Side-chain substitutions in a minibinder against a Paenibacillus transposase

The target is a transposase from Paenibacillus, or possibly one domain of it.

Target sequence: MKNHIRVNGRLLQTNKKFSALKLRQKEWIASLLRSKTISLMLEHQRQLKRPEREWILQETLFAIEQKGIWIPDCEVSRYYDSKVQQYYKSFYKQQALSEDNSSSN

Starting binder sequence: QEMSDEELKAKAKAMIEALKKGDDDEFKRLFEEILGGNASEQDYELFKEVLQEFKNADDDAMEILVQFVKMVRAAKERQAQQQQQQ

A model of the two together, with the target as the first chain:
């Protein structure tokens, strides 16, 4: 059977896309990635560096496995890469507003 | 001293209820109880933005929220110590 592997008696689709997950699964993963990313940016007061993003990704992949959700690791990584810039924009928007207020008065 | 996981969960749930009611004063009071005086207005607005996504959270999502609250508390406590250096 093409595009499948068998792990512990389960037949897992190797080409499964993030978009093929159930809505609740997608929302849960998105919440987890966003929460971890924003909390770490609040700590460092800057966007995250590659090791920090990889750490968040690995923690998220572990949580996905513990939930029994099947999705290839690369699909979660691609999803995270597509969203992380949005989280950075929110952080820098608030930072820029704070800095600009000092010169307008 | 330190706030227990049970206390944090209760306060996080109370914050979600405040968001649902539109009770901004109660939300801010709870935020300040959780983070003390260590949080900036930027922190508050980002924190509030994240919590908006938990309004309809199930038990699994509530665990993510509690983890988020714990991480932000730890980050702000470290920043407060750094600012108090002599």
């Amino acid at each position: 059977m093409k595009n499948h592997i068998r792990v512990n008696g389960r037949l897992l689709q190797t080409n499964k896309k993030f978009s093929a997950l159930k809505l609740r699964q997608k929302e849960w993963i998105a919440s987890l990635l966003r929460s971890k990313t924003i909390s770490l940016m609040l700590e460092h007061q800057r966007q995250l560096k590659r090791p920090e993003r990889e750490w968040i990704l690995q923690e998220t992949l572990f949580a996905i496995e513990q939930k029994g959700i099947w999705i290839p690791d690369c699909e979660v990584s691609r999803y995270y890469d597509s969203k992380v810039q949005q989280y950075y924009k929110s952080f820098y928007k608030q930072q820029a507003l704070s800095e600009d207020n000092s010169s307008s008065n | 001293q330190e706030m227990s996981d049970e206390e944090l969960k209760a306060k996080a749930k109370a914050m979600i209820e405040a968001l649902k009611k539109g009770d901004d004063d109660e939300f801010k009071r709870l935020f300040e109880e959780i983070l003390g005086g260590n949080a900036s207005e930027q922190d508050y607005e980002l924190f509030k933005e994240v919590l908006q996504e938990f309004k309809n959270a199930d038990d699994d999502a509530m665990e993510i929220l509690v983890q988020f609250v714990k991480m932000v508390r730890a980050a702000k406590e470290r920043q407060a110590q750094q600012q108090q250096q002599q």

All structures and outcomes described here are computational predictions of the binding interface, not measurements.

(1) The first mutant carries R78D, in binder helix 4, where the arginine forms a salt bridge with target E43. Predicted affinity for the target worsens sharply, and the starting design remains the parent sequence. The mutant cannot be placed reliably on the target, plausibly because the aspartate and E43 repel each other.

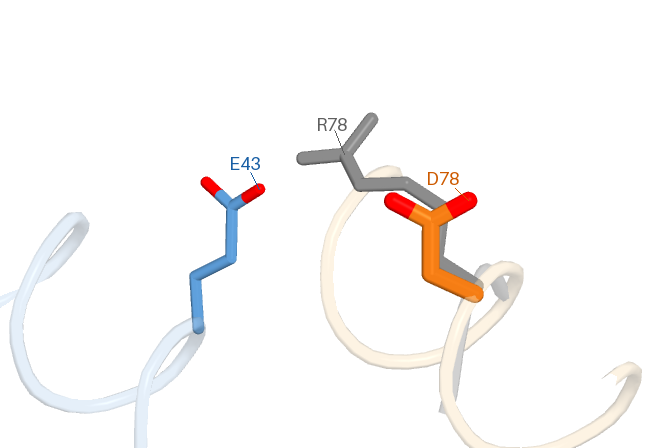
R78D overlaid on the parent pose near target E43, with the old side chain in gray, the new one in orange and target residues in blue. Each close-up shows one of several predicted models, with close polar atoms joined by dashes; some don't hold up in repeat predictions, and the text doesn't count them.

(2) I64V shortens a helix 4 side chain that rests against target W28, S31 and L32. The substitution is predicted to make the design bind better, and it enters the parent sequence. Valine keeps S31 and L32 but gives up W28, so a smaller hydrophobic group may sit more comfortably against this helix.

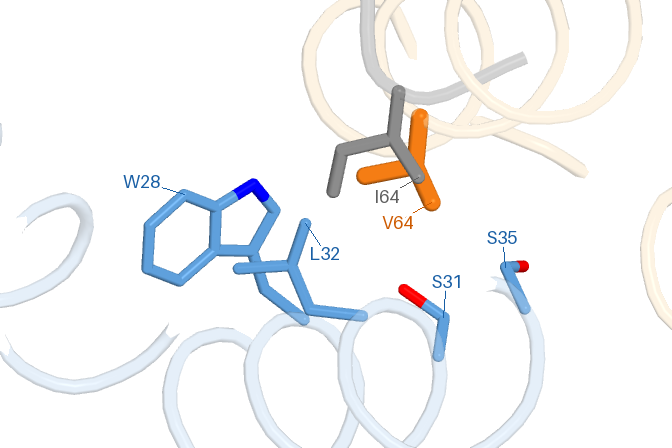
I64V with target W28, S31, L32 and S35.

(3) E53K reverses the charge of a helix 3 glutamate that lies against target R34 and pairs with its charge. Compared with the parent sequence, it produces far looser predicted binding and is discarded. No dependable bound arrangement emerges, probably because attraction to R34 becomes repulsion.

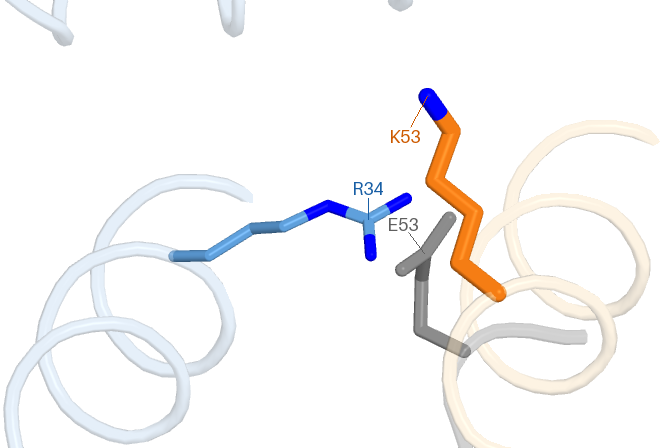
E53K overlaid on the parent pose, with target R34.

(4) A61Q lengthens a helix 4 residue that has no consistent contact with the target. Predicted affinity improves greatly, and the parent sequence becomes I64V+A61Q. The glutamine only grazes target E27, W28 and S31, while binder M71 loses contact with target S35. These light contacts do not explain so large a gain.

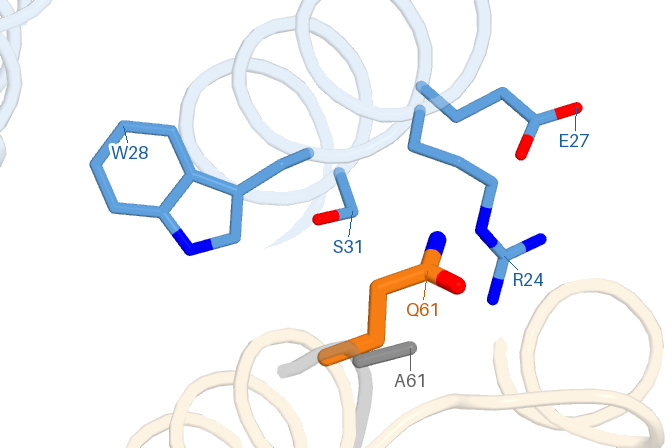
A61Q with target R24, E27, W28 and S31.

(5) A75Y puts an aromatic ring in helix 4, where alanine sits against target E43. The mutant is predicted to bind far worse and is set aside. Tyrosine touches target L42 and E43 and hydrogen-bonds to Q45 and the L42 backbone. Binder M71 gains target S39, but binder V72 loses both S39 and L42, suggesting that the ring disturbs neighboring packing.

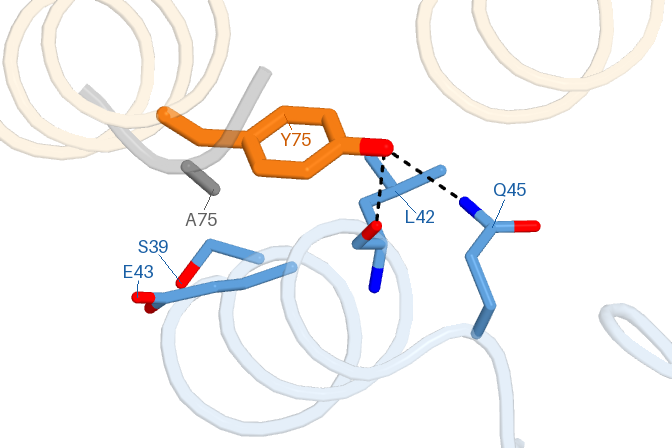
A75Y with target S39, L42, E43 and Q45.

(6) F68T removes a helix 4 ring that covers target S35, I38 and S39. Modelled binding is much looser than for the parent sequence, which is retained. Threonine hydrogen-bonds to S35 but reaches neither I38 nor S39. Although binder M71 picks up S39, this apparently cannot replace the surface the ring buries.

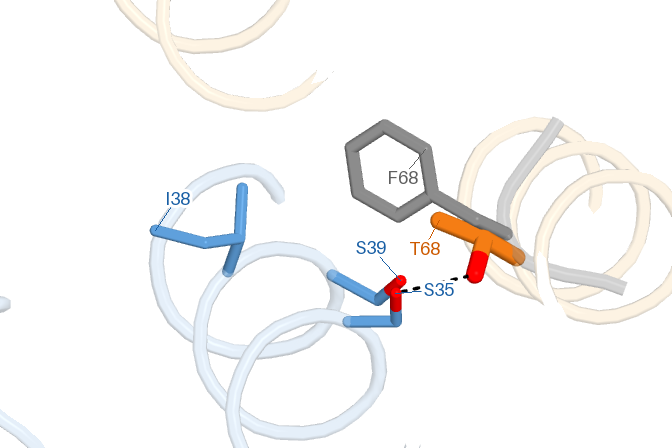
F68T with target S35, I38 and S39.

(7) Q42N shortens a helix 3 glutamine that contacts target F91, Q94 and Q95 and hydrogen-bonds to the F91 backbone. Predicted affinity is roughly maintained, and the parent sequence stands. Asparagine keeps only Q94, which suggests that the other contacts contribute little.

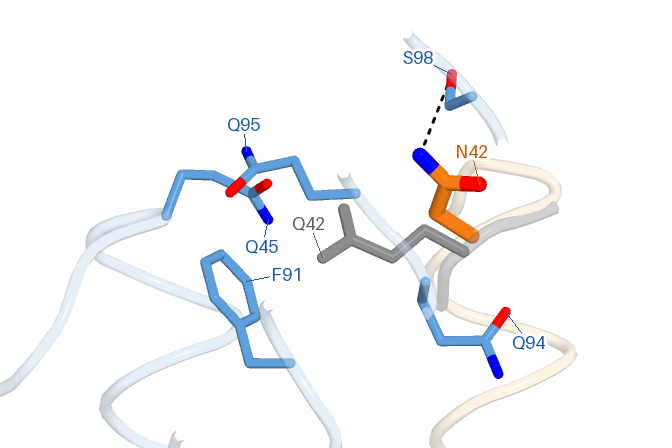
Q42N with target Q45, F91, Q94, Q95 and S98.

(8) E49N neutralizes a helix 3 residue that forms a salt bridge with target R34. It makes the design bind worse in the prediction and is not kept. Asparagine still hydrogen-bonds to R34, but binder Q42 loses its hold on target F91. The missing charge pair is the likelier cause, since Q42N gives up F91 at no evident cost.

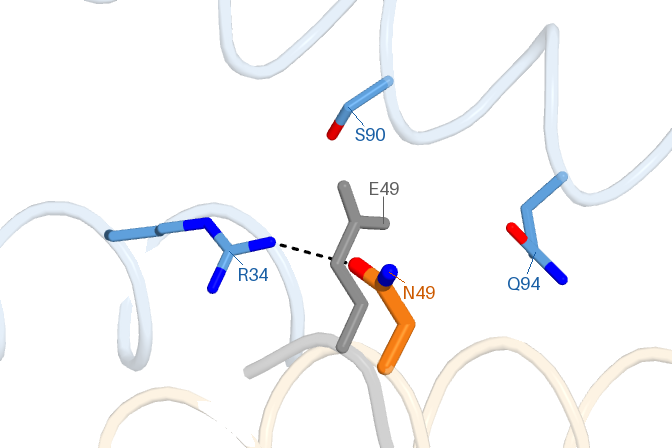
E49N with target R34, S90 and Q94.

(9) A75K replaces the helix 4 alanine beside target E43 with a long, positive side chain. It produces far looser computed binding than the parent sequence and is dropped. No reliable complex is obtained, despite the complementary charge. Together with A75Y, this suggests that the position has room only for a small residue.

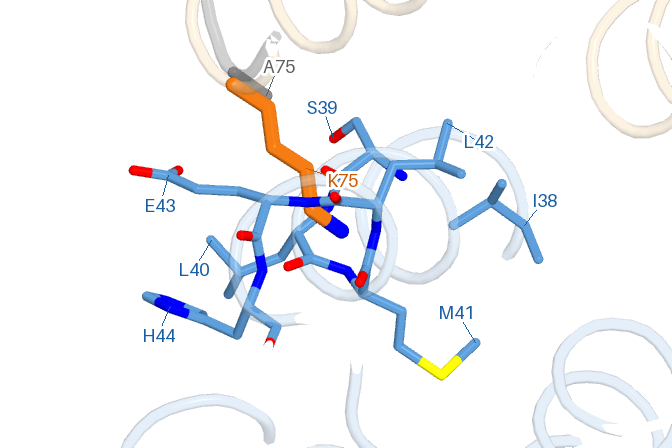
A75K overlaid on the parent pose, with target I38 through H44.

(10) R78N exchanges the helix 4 arginine, the salt-bridge partner of target E43, for a neutral amide. Expected affinity is about the same, so the parent sequence keeps arginine. Asparagine hydrogen-bonds to E43, and binder M71 regains target S35. The penalty for R78D therefore seems to come from adding negative charge more than from losing positive charge.

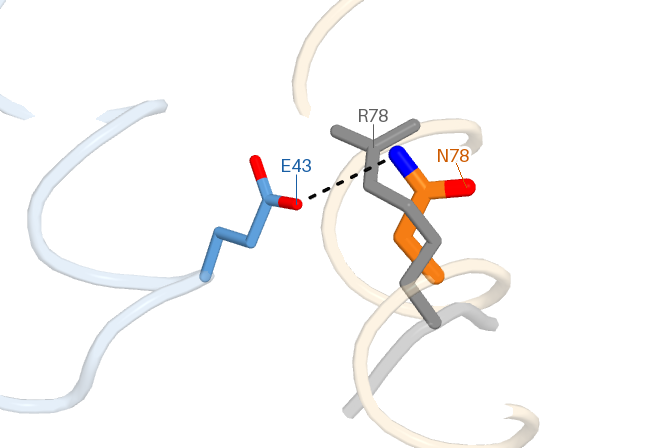
R78N with target E43.

(11) V50R introduces a charge in helix 3, where valine touches target I38. The mutant is predicted to bind worse and is not carried forward. Arginine retains I38 and hydrogen-bonds to target S31 and S35, but lies against the positive R34. Binder D60 and Q61 gain polar contacts, while binder Q42 and E45 lose target F91 and Q94, respectively. Repulsion and these losses may outweigh the new bonds.

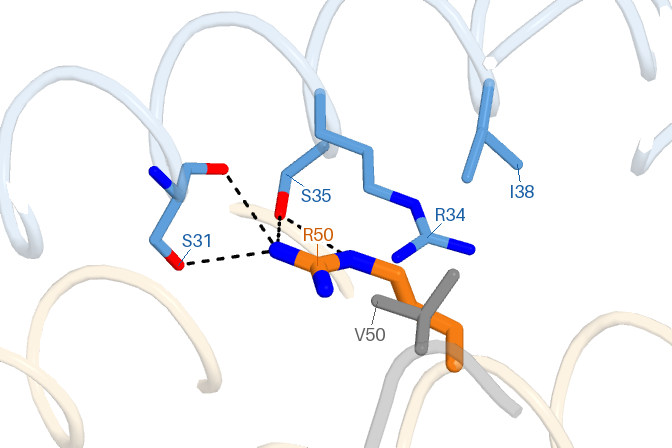
V50R with target S31, R34, S35 and I38.

(12) L46F enlarges a helix 3 leucine nestled among target I38, L42, S90, F91 and Q94. Relative to the parent sequence, predicted binding is far looser, and leucine stays. The mutant's position on the target is uncertain, perhaps because a rigid ring cannot fit the space that leucine fills.

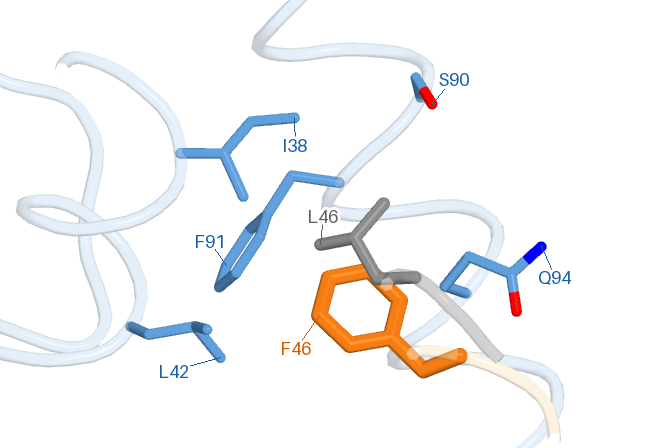
L46F with target I38, L42, S90, F91 and Q94.

(13) Q79K alters a helix 4 glutamine that only brushes target L42, E43 and Q45. Computed affinity falls steeply, and the substitution is rejected. Lysine hydrogen-bonds to the E43 backbone, a contact that leaves the loss unexplained.

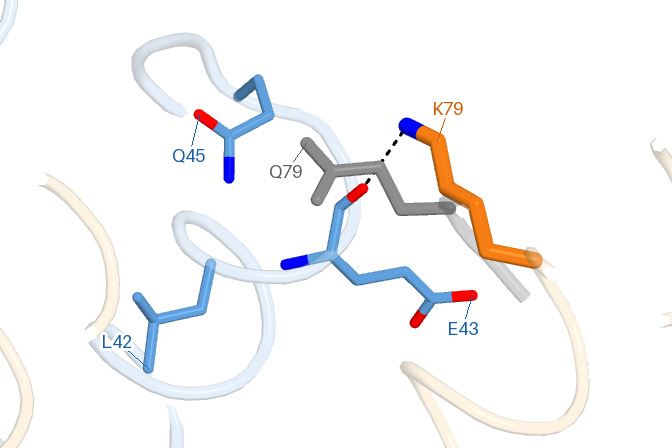
Q79K with target L42, E43 and Q45.

(14) F68Q places a flexible amide in helix 4, where phenylalanine spans target S35, I38 and S39. The design is predicted to bind much worse, leaving the parent sequence unchanged. No trustworthy binding geometry is found. As with threonine, a polar side chain seems unable to stand in for the broad hydrophobic ring.

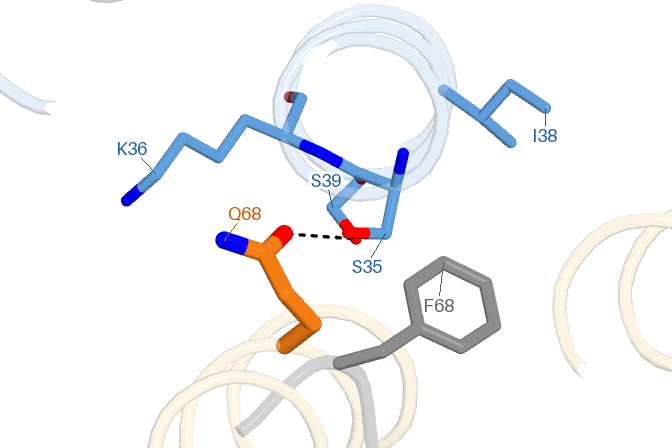
F68Q with target S35, K36, I38 and S39.

(15) Q79R changes the helix 4 glutamine in light contact with target L42, E43 and Q45. It produces predicted binding about equivalent to that of the parent sequence and is not adopted. Arginine hydrogen-bonds to the L42 backbone and leans on Q45, while binder M71 regains target S35. Positive charge alone is thus unlikely to account for the Q79K result.

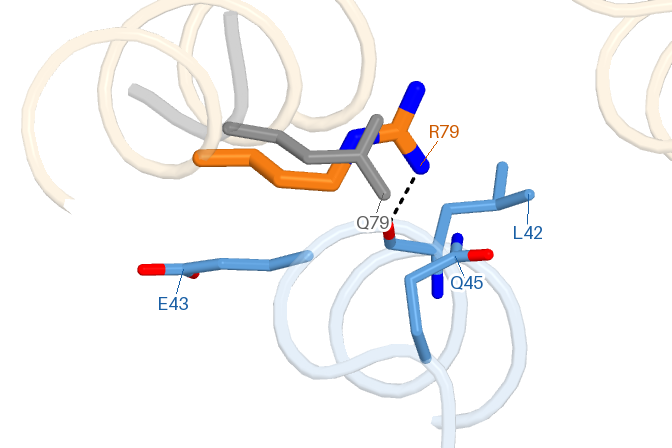
Q79R with target L42, E43 and Q45.

(16) V64N gives a polar side chain to the helix 4 position that meets target S31 and L32. Modelled affinity worsens greatly, and valine is retained. Asparagine touches target W28 and hydrogen-bonds to S31 but loses L32. The bond probably does not repay the lost hydrophobic contact and the cost of shielding an amide from water.

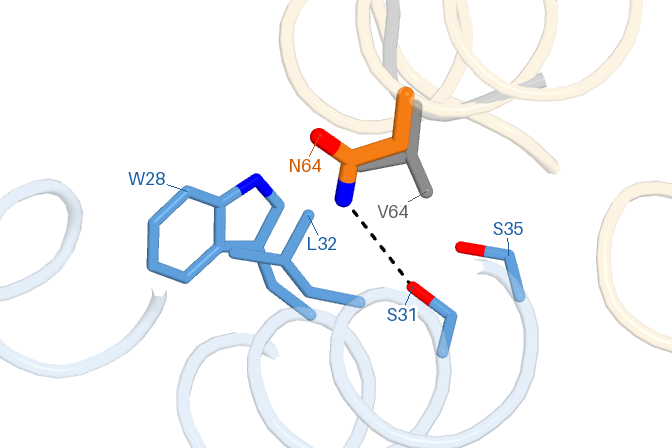
V64N with target W28, S31, L32 and S35.

(17) D60W replaces a helix 4 aspartate that forms a salt bridge with target K67. It makes the design bind better in the prediction and is kept. Tryptophan lies against target R24, Q25, W28, K67 and I69. Binder E63 now pairs with K67, and binder Q61 hydrogen-bonds to target S31 and the E27 backbone, although binder Q42 loses its packing against target F91. The gain plausibly comes from burying more surface while K67 still has a charged partner.

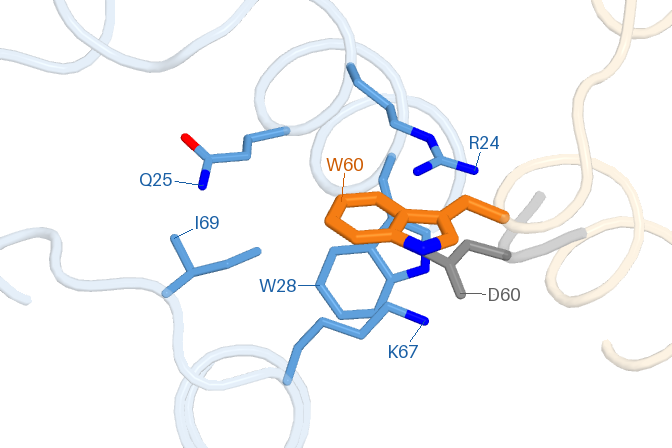
D60W with target R24, Q25, W28, K67 and I69.

The best design overall is D60W+A61Q+I64V. Its interface is modelled with confidence, and it is predicted to bind far better than the starting design.

Final binder sequence: QEMSDEELKAKAKAMIEALKKGDDDEFKRLFEEILGGNASEQDYELFKEVLQEFKNADDWQMEVLVQFVKMVRAAKERQAQQQQQQ

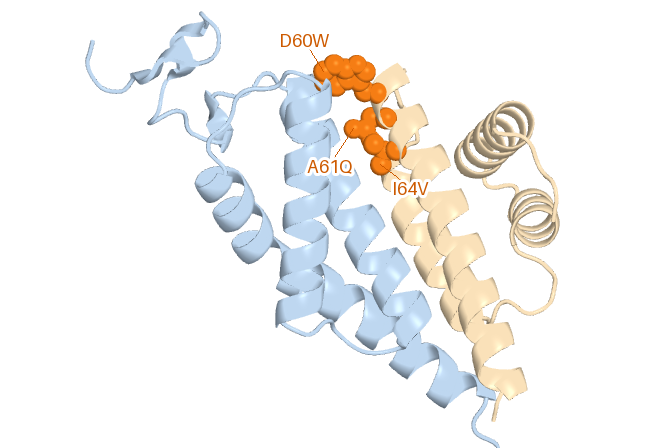
The whole final complex, with the target in pale blue, the binder in pale orange and the side chains of D60W+A61Q+I64V as orange spheres.

Against this target, the predictions favor closely fitted hydrophobic side chains on binder helices 3 and 4. These are leucine at 46, valine at 50 and phenylalanine at 68, all around target I38, along with a compact valine at 64 and a small alanine at 75. Near target W28 there appears to be room to add contact, with tryptophan favored at binder position 60 and glutamine at 61. Binder positions 49 and 53 are best left acidic near target R34, although in the final complex E49 hydrogen-bonds to target S90 instead. Binder position 78 accepts arginine or asparagine opposite target E43, position 42 glutamine or asparagine, and position 79 glutamine or arginine.

The predictions disfavor like charges beside target R34 or E43, added bulk at binder positions 46 and 75, polar residues at 64 and 68, and lysine at 79. They also suggest that a new hydrogen bond is a poor exchange for existing hydrophobic packing.